# Mutating an antibody Fv against an integrase

The starting design is an antibody Fv modelled against an integrase from Pseudomonadota.

Target: MIRFGPHIRLTRRETERFKLITDLEPVGIRTLADLDAYIAQCKAHYWGVSRDTQFLHWLIDREYQKCRSAA

Starting design: VH: QVQLVQSGAEVKKPGSSVKVSCKASGGSFSKYLISWVRQAPGQGLEYLGYILALVDVANYNEKFKGRVTITADKSTSTAYMELSSLRSEDTAVYYCARDGNLHLNGEYALDVWGQGTMVTVSS VL: DVVMTQSPLSLPVTLGQPASISCRSSQSLLDSDGNNYLNWFQQRPGQSPRRLIYKASNRDSGVPDRFSGSGSGTDFTLKISRVEAEDVGVYYCMQSRQMLLTFGQGTKLEIK

In silico complex, binder last:
């Protein structure tokens, strides 16, 4: 992700990967708080403890960490 | 209708490697998890790991970590399993199977299987 | 790891009689969505495994209604109401609640 002082922007690639993974497009992501809220929204949408849900949550977290590391 | 077709039988020497292919047809290959399962002669089923081609993510049963590599080629709808440092105990039929869809409810857990690939490790 | 334990491991049955296979898991397979992530497979001699039952009790398409699955939590049963000659093979339970899929040891069904 790209940082501008206290603000952020997801790259086109990062946005597309989140959309592919979650089927929920990240829109209006301008701060880390916005990104965290989007992650929480995705996990609430795909709730539960099943293998598939745990895998999806793990995959979302993996993408989030990749965004944080790329700054 | 999803079909999985595997590569042919192989005879290998101890210490070598084998790479088995699994070609999918009739579906959205990249969105399915493709899993690999093996069965030694007269024995039960053993899970090796999976791949999700959509985002190129693979994971492995810890028992085989370091020896198994699972990959995919989206352009040919083909998954691959490579097992290295072969031993006689690796003699088995290797299966690929559709394991799931990224947004699923568990309905696809190993619901479609390939025909199997016999790998024989002998000196 | 979730350990799956089947019993019996060998099941000789007279044609036309019922058969019952038990499967126990070391951890609950019941998810917060109310589903039990337990699957049953049949492997006929020389063939790939075929899924019979998913989510403990749902038959896959084309599976005869003489096959039924039941149970919840850690204890599950596959029943065949009237065994036919084509039912010979090995039956496996498998948990799909955890990412590391694990199978029972298998139950070999034979005709007496």
């Amino acid at each position: 992700m790209i940082r501008f002082g206290p603000h952020i922007r997801l790259t086109r690639r990062e946005t597309e990967r989140f959309k592919l993974i979650t089927d929920l497009e990240p829109v209006g992501i301008r701060t880390l708080a916005d990104l965290d809220a989007y992650i929480a929204q995705c996990k609430a949408h795909y709730w539960g403890v099943s293998r598939d849900t745990q895998f999806l949550h793990w995959l979302i977290d993996r993408e989030y960490q990749k965004c944080r590391s790329a700054a | 209708q999803v079909q999985l077709v595997q590569s042919g039988a192989e005879v290998k020497k101890p210490g070598s490697s084998v790479k088995v292919s699994c070609k999918a047809s009739g579906g959205s290959f990249s969105k399915y998890l493709i899993s690999w399962v093996r069965q030694a002669p007269g024995q039960g089923l053993e899970y090796l790991g999976y791949i999700l081609a959509l985002v190129d993510v693979a994971n492995y049963n810890e028992k085989f970590k370091g020896r198994v590599t699972i990959t995919a080629d989206k352009s040919t709808s083909t998954a691959y399993m490579e097992l290295s440092s072969l031993r006689s105990e690796d003699t088995a039929v290797y299966y690929c199977a559709r394991d799931g869809n990224l947004h699923l409810n568990g309905e696809y857990a190993l619901d479609v299987w390939g025909q199997g690939t016999m790998v024989t490790v002998s000196s | 790891d979730v350990v799956m334990t089947q019993s019996p491991l060998s099941l000789p049955v007279t044609l036309g009689q019922p058969a019952s296979i038990s499967c126990r898991s070391s951890q609950s397979l019941l998810d917060s969505d109310g589903n039990n992530y337990l699957n049953w497979f049949q492997q006929r001699p020389g063939q790939s495994p075929r899924r019979l039952i998913y989510k403990a009790s749902n038959r896959d398409s084309g599976v005869p209604d003489r096959f039924s699955g039941s149970g919840s939590g850690t204890d599950f049963t596959l029943k065949i109401s009237r065994v036919e000659a084509e039912d010979v093979g090995v039956y496996y339970c498998m948990q799909s609640r955890q990412m590391l899929l694990t199978f029972g040891q298998g139950t070999k069904l034979e005709i007496k």

All structures and outcomes here are computed predictions, untested by experiment. Binder residues are marked HC (heavy chain) or LC (light chain), and unmarked residues are the target's. Numbering runs sequentially along each chain.

Hydrophobic HC side chains cover a helical patch around Phe55, while HC Asp99 and LC CDR3 hold Arg51. LC CDR1 meets the loop at Val49 and Ser50. Only mutations that improve on the running best are carried forward.

## HC Val55→Tyr and HC Leu104→Asn

Problem: HC Val55 rests against Arg17, Ile21 and Leu59, and HC Leu104 grazes Asp52. Is this mutant a tighter or a looser binder?

Solution: Much looser, by prediction, with no reliable pose. Tyrosine may crowd the helices, but neither mutation is tested alone.

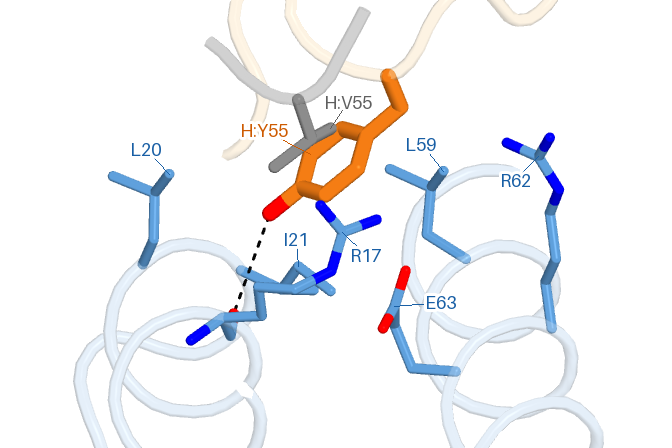
HC Val55→Tyr near Arg17, Ile21 and Leu59, with the old side chain gray, the new one orange and target residues blue. Throughout, dashed lines are the polar contacts of just the one model drawn; the discussion ignores those that don't recur across predictions.

## HC Leu104→Lys

Problem: HC Leu104 only brushes Asp52. Would lysine compromise the binder's hold?

Solution: Unlikely; the predicted hold stays about the same, so leucine remains. Lysine also just brushes Asp52, forming no salt bridge.

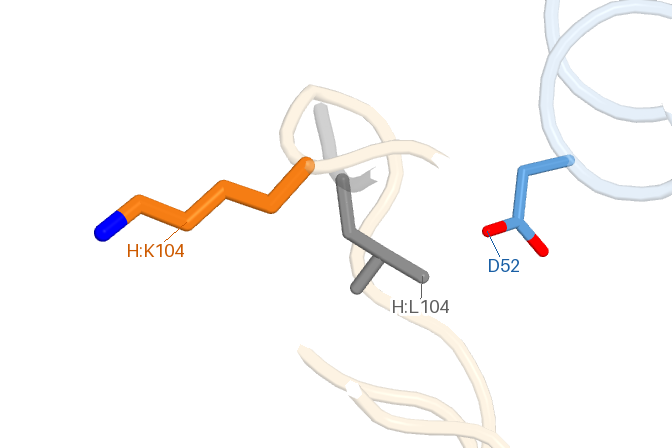
HC Leu104→Lys beside Asp52.

## LC Asp33→Glu

Problem: LC Asp33 has no lasting target contact. Is glutamate harmful or helpful?

Solution: Helpful, the prediction suggests, and this becomes the running best. Glutamate lies against Trp47, probably because its extra methylene extends its reach.

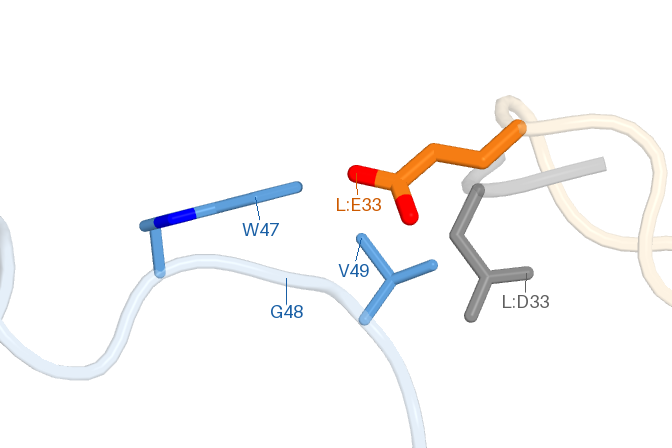
LC Asp33→Glu near Trp47 and Val49, with the old binder overlaid on the new pose.

## HC Tyr50→His and HC Val57→Ala

Problem: HC Tyr50 touches Phe55, and HC Val57 meets Trp58 and Leu59. What's the binding verdict?

Solution: Unfavorable: weaker predicted binding. Histidine keeps Phe55 and hydrogen-bonds to Arg51, but alanine scarcely reaches its neighbors. Lost hydrophobic contact may outweigh the new bond.

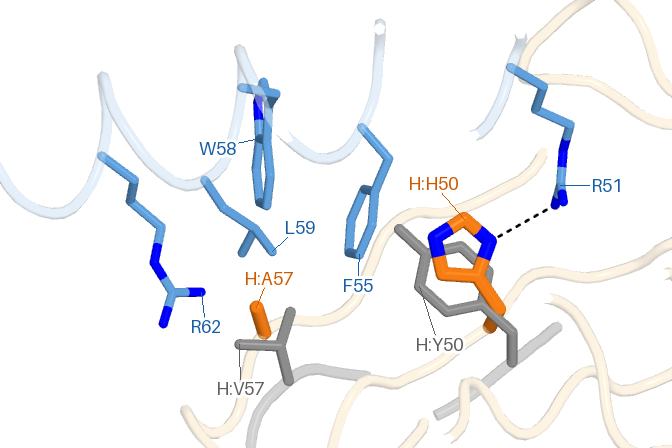
HC Tyr50→His and HC Val57→Ala near Arg51, Phe55, Trp58 and Leu59.

## HC Leu33→Met, HC His103→Asn and LC Leu101→Tyr

Problem: HC Leu33 contacts Phe55, and LC Leu101 contacts Arg51. HC His103 touches Tyr46 and hydrogen-bonds to Asp23 and the Ile21 backbone. True or false: these mutations strengthen binding.

Solution: False; predicted binding gets far weaker. No dependable pose emerges, and the blame cannot be divided among the mutations.

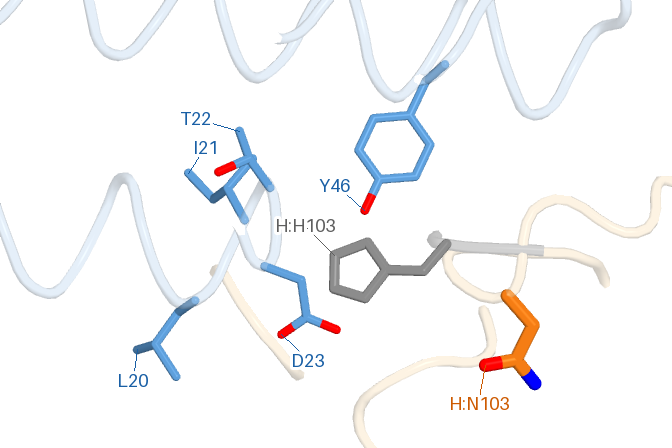
HC His103→Asn near Ile21, Asp23 and Tyr46, with the mutant overlaid on the earlier pose.

## HC Leu102→Ile and HC Asn105→Leu

Problem: HC Leu102 nestles among Ile21, Phe55, Leu56 and Leu59, and HC Asn105 hydrogen-bonds to Ser50. If both change, does binding suffer?

Solution: No, predicted binding improves, and both join the running best. Isoleucine keeps only Phe55 and Leu56, and the new leucine finds no steady partner, so the contacts don't explain the gain.

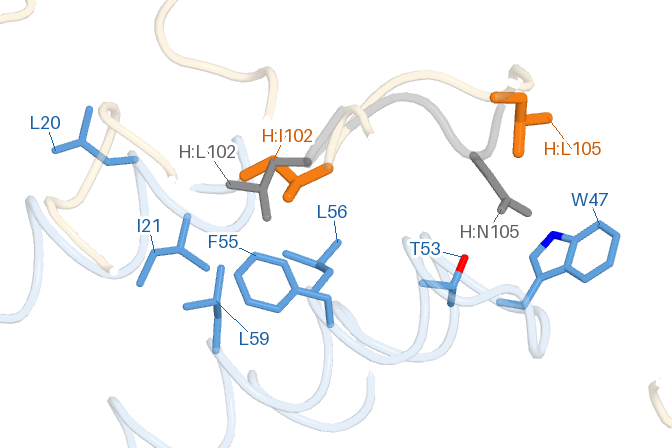
HC Leu102→Ile and HC Asn105→Leu with Trp47, Phe55 and Leu56.

## HC Asn101→Asp and HC Gly106→Asp

Problem: Both old residues skim Asp52. Relative to the running best, is this mutant tighter or looser?

Solution: Far looser, as modelled. HC Asp101 makes no steady contact. HC Asp106 hydrogen-bonds to Ser50 and the Asp52 backbone but sits near that residue's negative charge, so repulsion plausibly contributes.

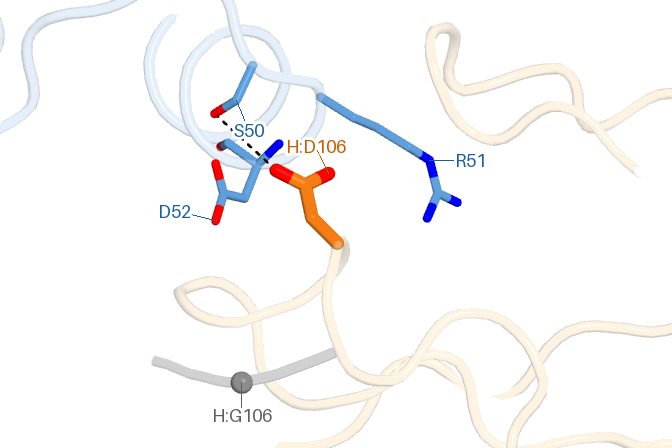
HC Gly106→Asp near Ser50 and Asp52, with the old binder overlaid on the new pose.

## HC Lys31→Tyr

Problem: HC Lys31 forms a salt bridge with Asp23. Would tyrosine compromise the hold?

Solution: Yes, severely, the prediction says. Tyrosine merely grazes Leu20 and cannot replace the charge pair, which likely explains the drop.

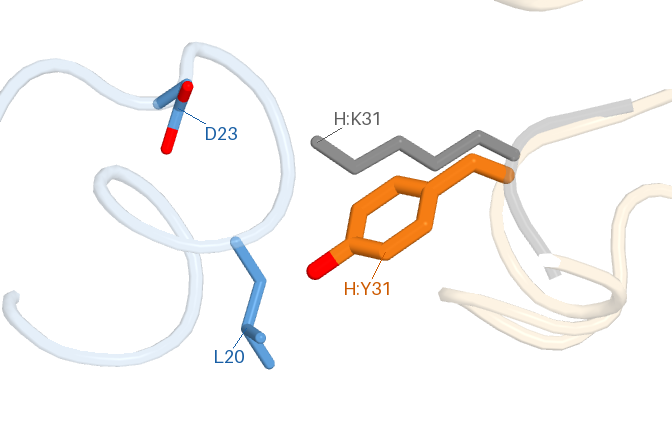
HC Lys31→Tyr near Leu20 and Asp23.

## HC Val55→Gln and LC Arg97→Glu

Problem: HC Val55 sits against Arg17 and Ile21, while LC Arg97 hardly reaches Arg51. Is this pair harmful or helpful?

Solution: Very harmful to predicted binding, leaving no trustworthy pose. Polar glutamine may suit Ile21 poorly, though the charge reversal could also matter.

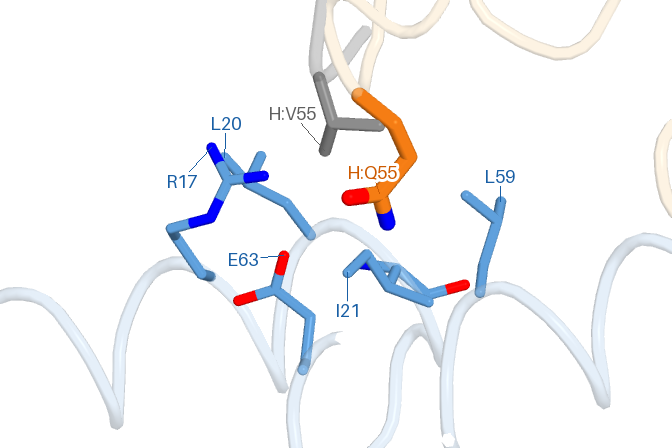
HC Val55→Gln near Arg17 and Ile21, with the mutant overlaid on the earlier pose.

## HC His103→Phe and LC Met99→Phe

Problem: HC His103 hydrogen-bonds to the Ile21 backbone and touches Asp23 and Tyr46. LC Met99 lies against Phe55 and Arg51, bonding to the latter through its own backbone. What's the verdict?

Solution: Unfavorable: much weaker predicted binding, and an uncertain pose. Phenylalanine cannot make histidine's hydrogen bond, and either new ring might fit badly.

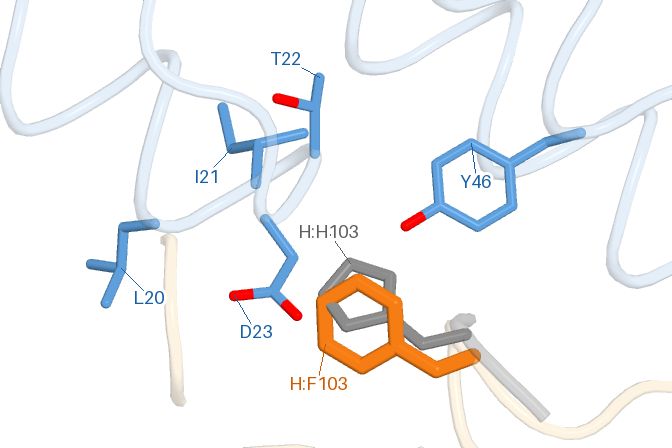
HC His103→Phe near Ile21, Asp23 and Tyr46.

## HC Gly100→Lys

Problem: HC Gly100 lightly touches Asp52. True or false: lysine strengthens binding.

Solution: False; modelled binding weakens sharply, with no convincing pose. Despite the nearby acid, the loop may need glycine's small size or flexibility.

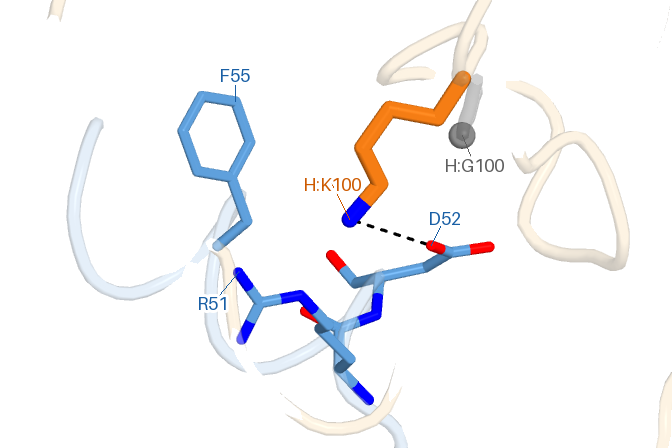
HC Gly100→Lys near Arg51, Asp52 and Phe55.

## HC Val55→Met and LC Glu33→Phe

Problem: HC Val55 contacts Arg17 and Ile21, and LC Glu33 now rests on Val49. Would binding suffer?

Solution: Yes, predicted binding suffers greatly. Methionine meets Ile21 and Leu59, and phenylalanine meets Trp47 and Gly48, while HC Val57 loses Leu59. These shifts don't clearly explain so large a loss.

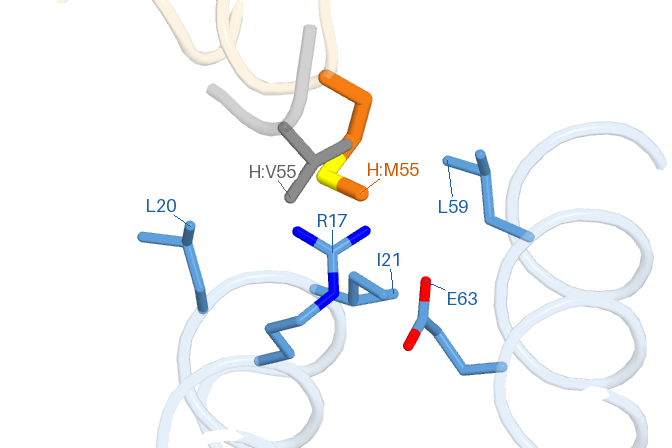
HC Val55→Met near Arg17, Ile21 and Leu59.

## LC Glu33→Asp

Problem: LC Glu33 leans on Val49. Does restoring aspartate give a tighter or a looser binder?

Solution: Much looser, by prediction. Aspartate still touches Val49, so the contacts leave the cause unclear, but the longer acid is again preferred.

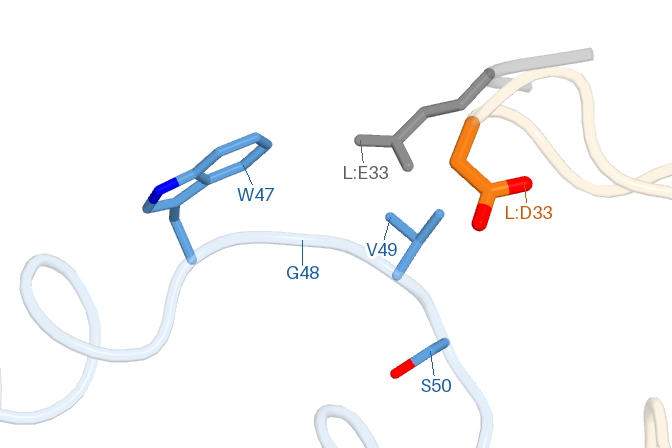
LC Glu33→Asp near Trp47 and Val49.

## HC Asn101→Tyr

Problem: HC Asn101 makes glancing contact with Asp52. Would tyrosine compromise the hold?

Solution: Yes, the computed hold is far weaker. Tyrosine only skims Leu20 and Asp52, while LC Gln98 and LC Met99 lose their backbone hydrogen bonds to Arg51. Its bulk may shift how the binder sits.

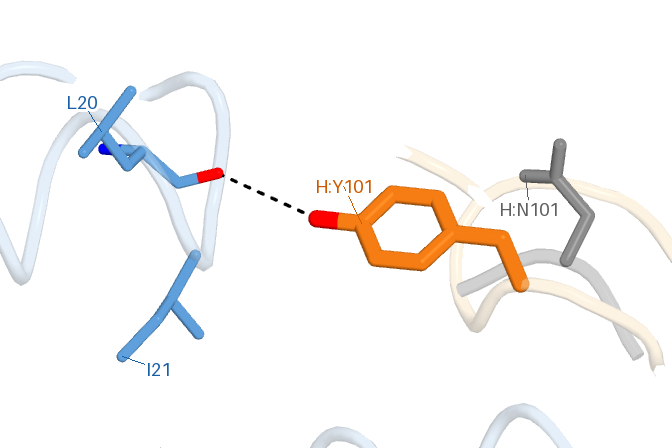
HC Asn101→Tyr near Leu20 and Ile21.

## LC Asp31→Lys and LC Gln98→Met

Problem: LC Asp31 touches Val49, and the LC Gln98 backbone hydrogen-bonds to Arg51. Are these mutations harmful or helpful?

Solution: Decidedly harmful, as predicted. Both contacts survive and lysine adds a bond to the Val49 backbone, though HC Val57 loses Leu59. The contacts offer no clear explanation.

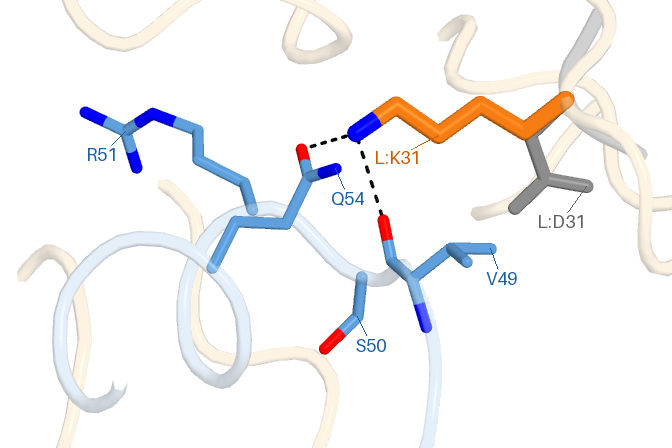
LC Asp31→Lys near Val49, Ser50 and Arg51.

## HC Ala58→Thr, HC Leu105→Pro and LC Tyr37→Trp

Problem: Neither HC residue has a steady target partner, and LC Tyr37 covers Ser50. What's the binding verdict?

Solution: Favorable: stronger predicted binding, and all three are kept. Tryptophan still covers Ser50, proline brushes Ser50, Asp52 and Thr53, and threonine makes no lasting contact. The HC Gly106 backbone regains a hydrogen bond to Asp52. Proline may steady that loop, but no single mutation can be credited.

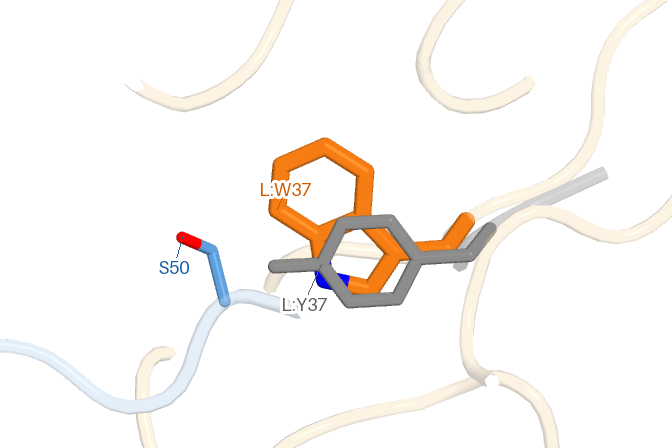
LC Tyr37→Trp beside Ser50.

## What this target wants

This last mutant is the overall best, predicted to bind far better than the start. It carries HC Ala58→Thr, HC Leu102→Ile, HC Asn105→Pro, LC Asp33→Glu and LC Tyr37→Trp.

Final design: VH: QVQLVQSGAEVKKPGSSVKVSCKASGGSFSKYLISWVRQAPGQGLEYLGYILALVDVTNYNEKFKGRVTITADKSTSTAYMELSSLRSEDTAVYYCARDGNIHLPGEYALDVWGQGTMVTVSS VL: DVVMTQSPLSLPVTLGQPASISCRSSQSLLDSEGNNWLNWFQQRPGQSPRRLIYKASNRDSGVPDRFSGSGSGTDFTLKISRVEAEDVGVYYCMQSRQMLLTFGQGTKLEIK

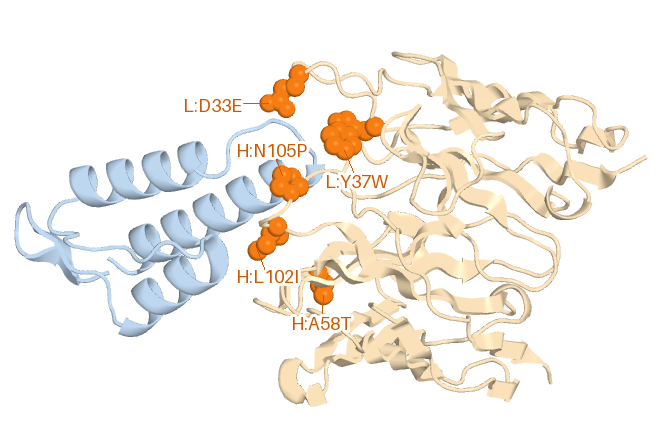
The final complex, with the target pale blue, the binder pale orange and side chains that differ from the start as orange spheres.

The predictions favor a hydrophobic cradle for Phe55, built from HC Leu33, HC Tyr50, HC Leu52, HC Val57, HC Ile102 and LC Met99, with compact HC Val55 against Ile21.

Around it, they favor matched polar partners. Arg51 takes acidic HC Asp99 and backbone hydrogen bonds from LC Gln98 and LC Met99. Asp23 takes basic HC Lys31 and a hydrogen bond from HC His103, which also bonds to the Ile21 backbone. Beside Trp47 and Val49, LC Glu33 outperforms the shorter aspartate.

The predictions argue against losing the Asp23 salt bridge or adding bulk at HC Gly100 or HC Asn101. Less certainly, since these mutations come in combinations, they discourage replacing HC Val55 or HC His103, shrinking HC Val57, or placing an acid beside Asp52.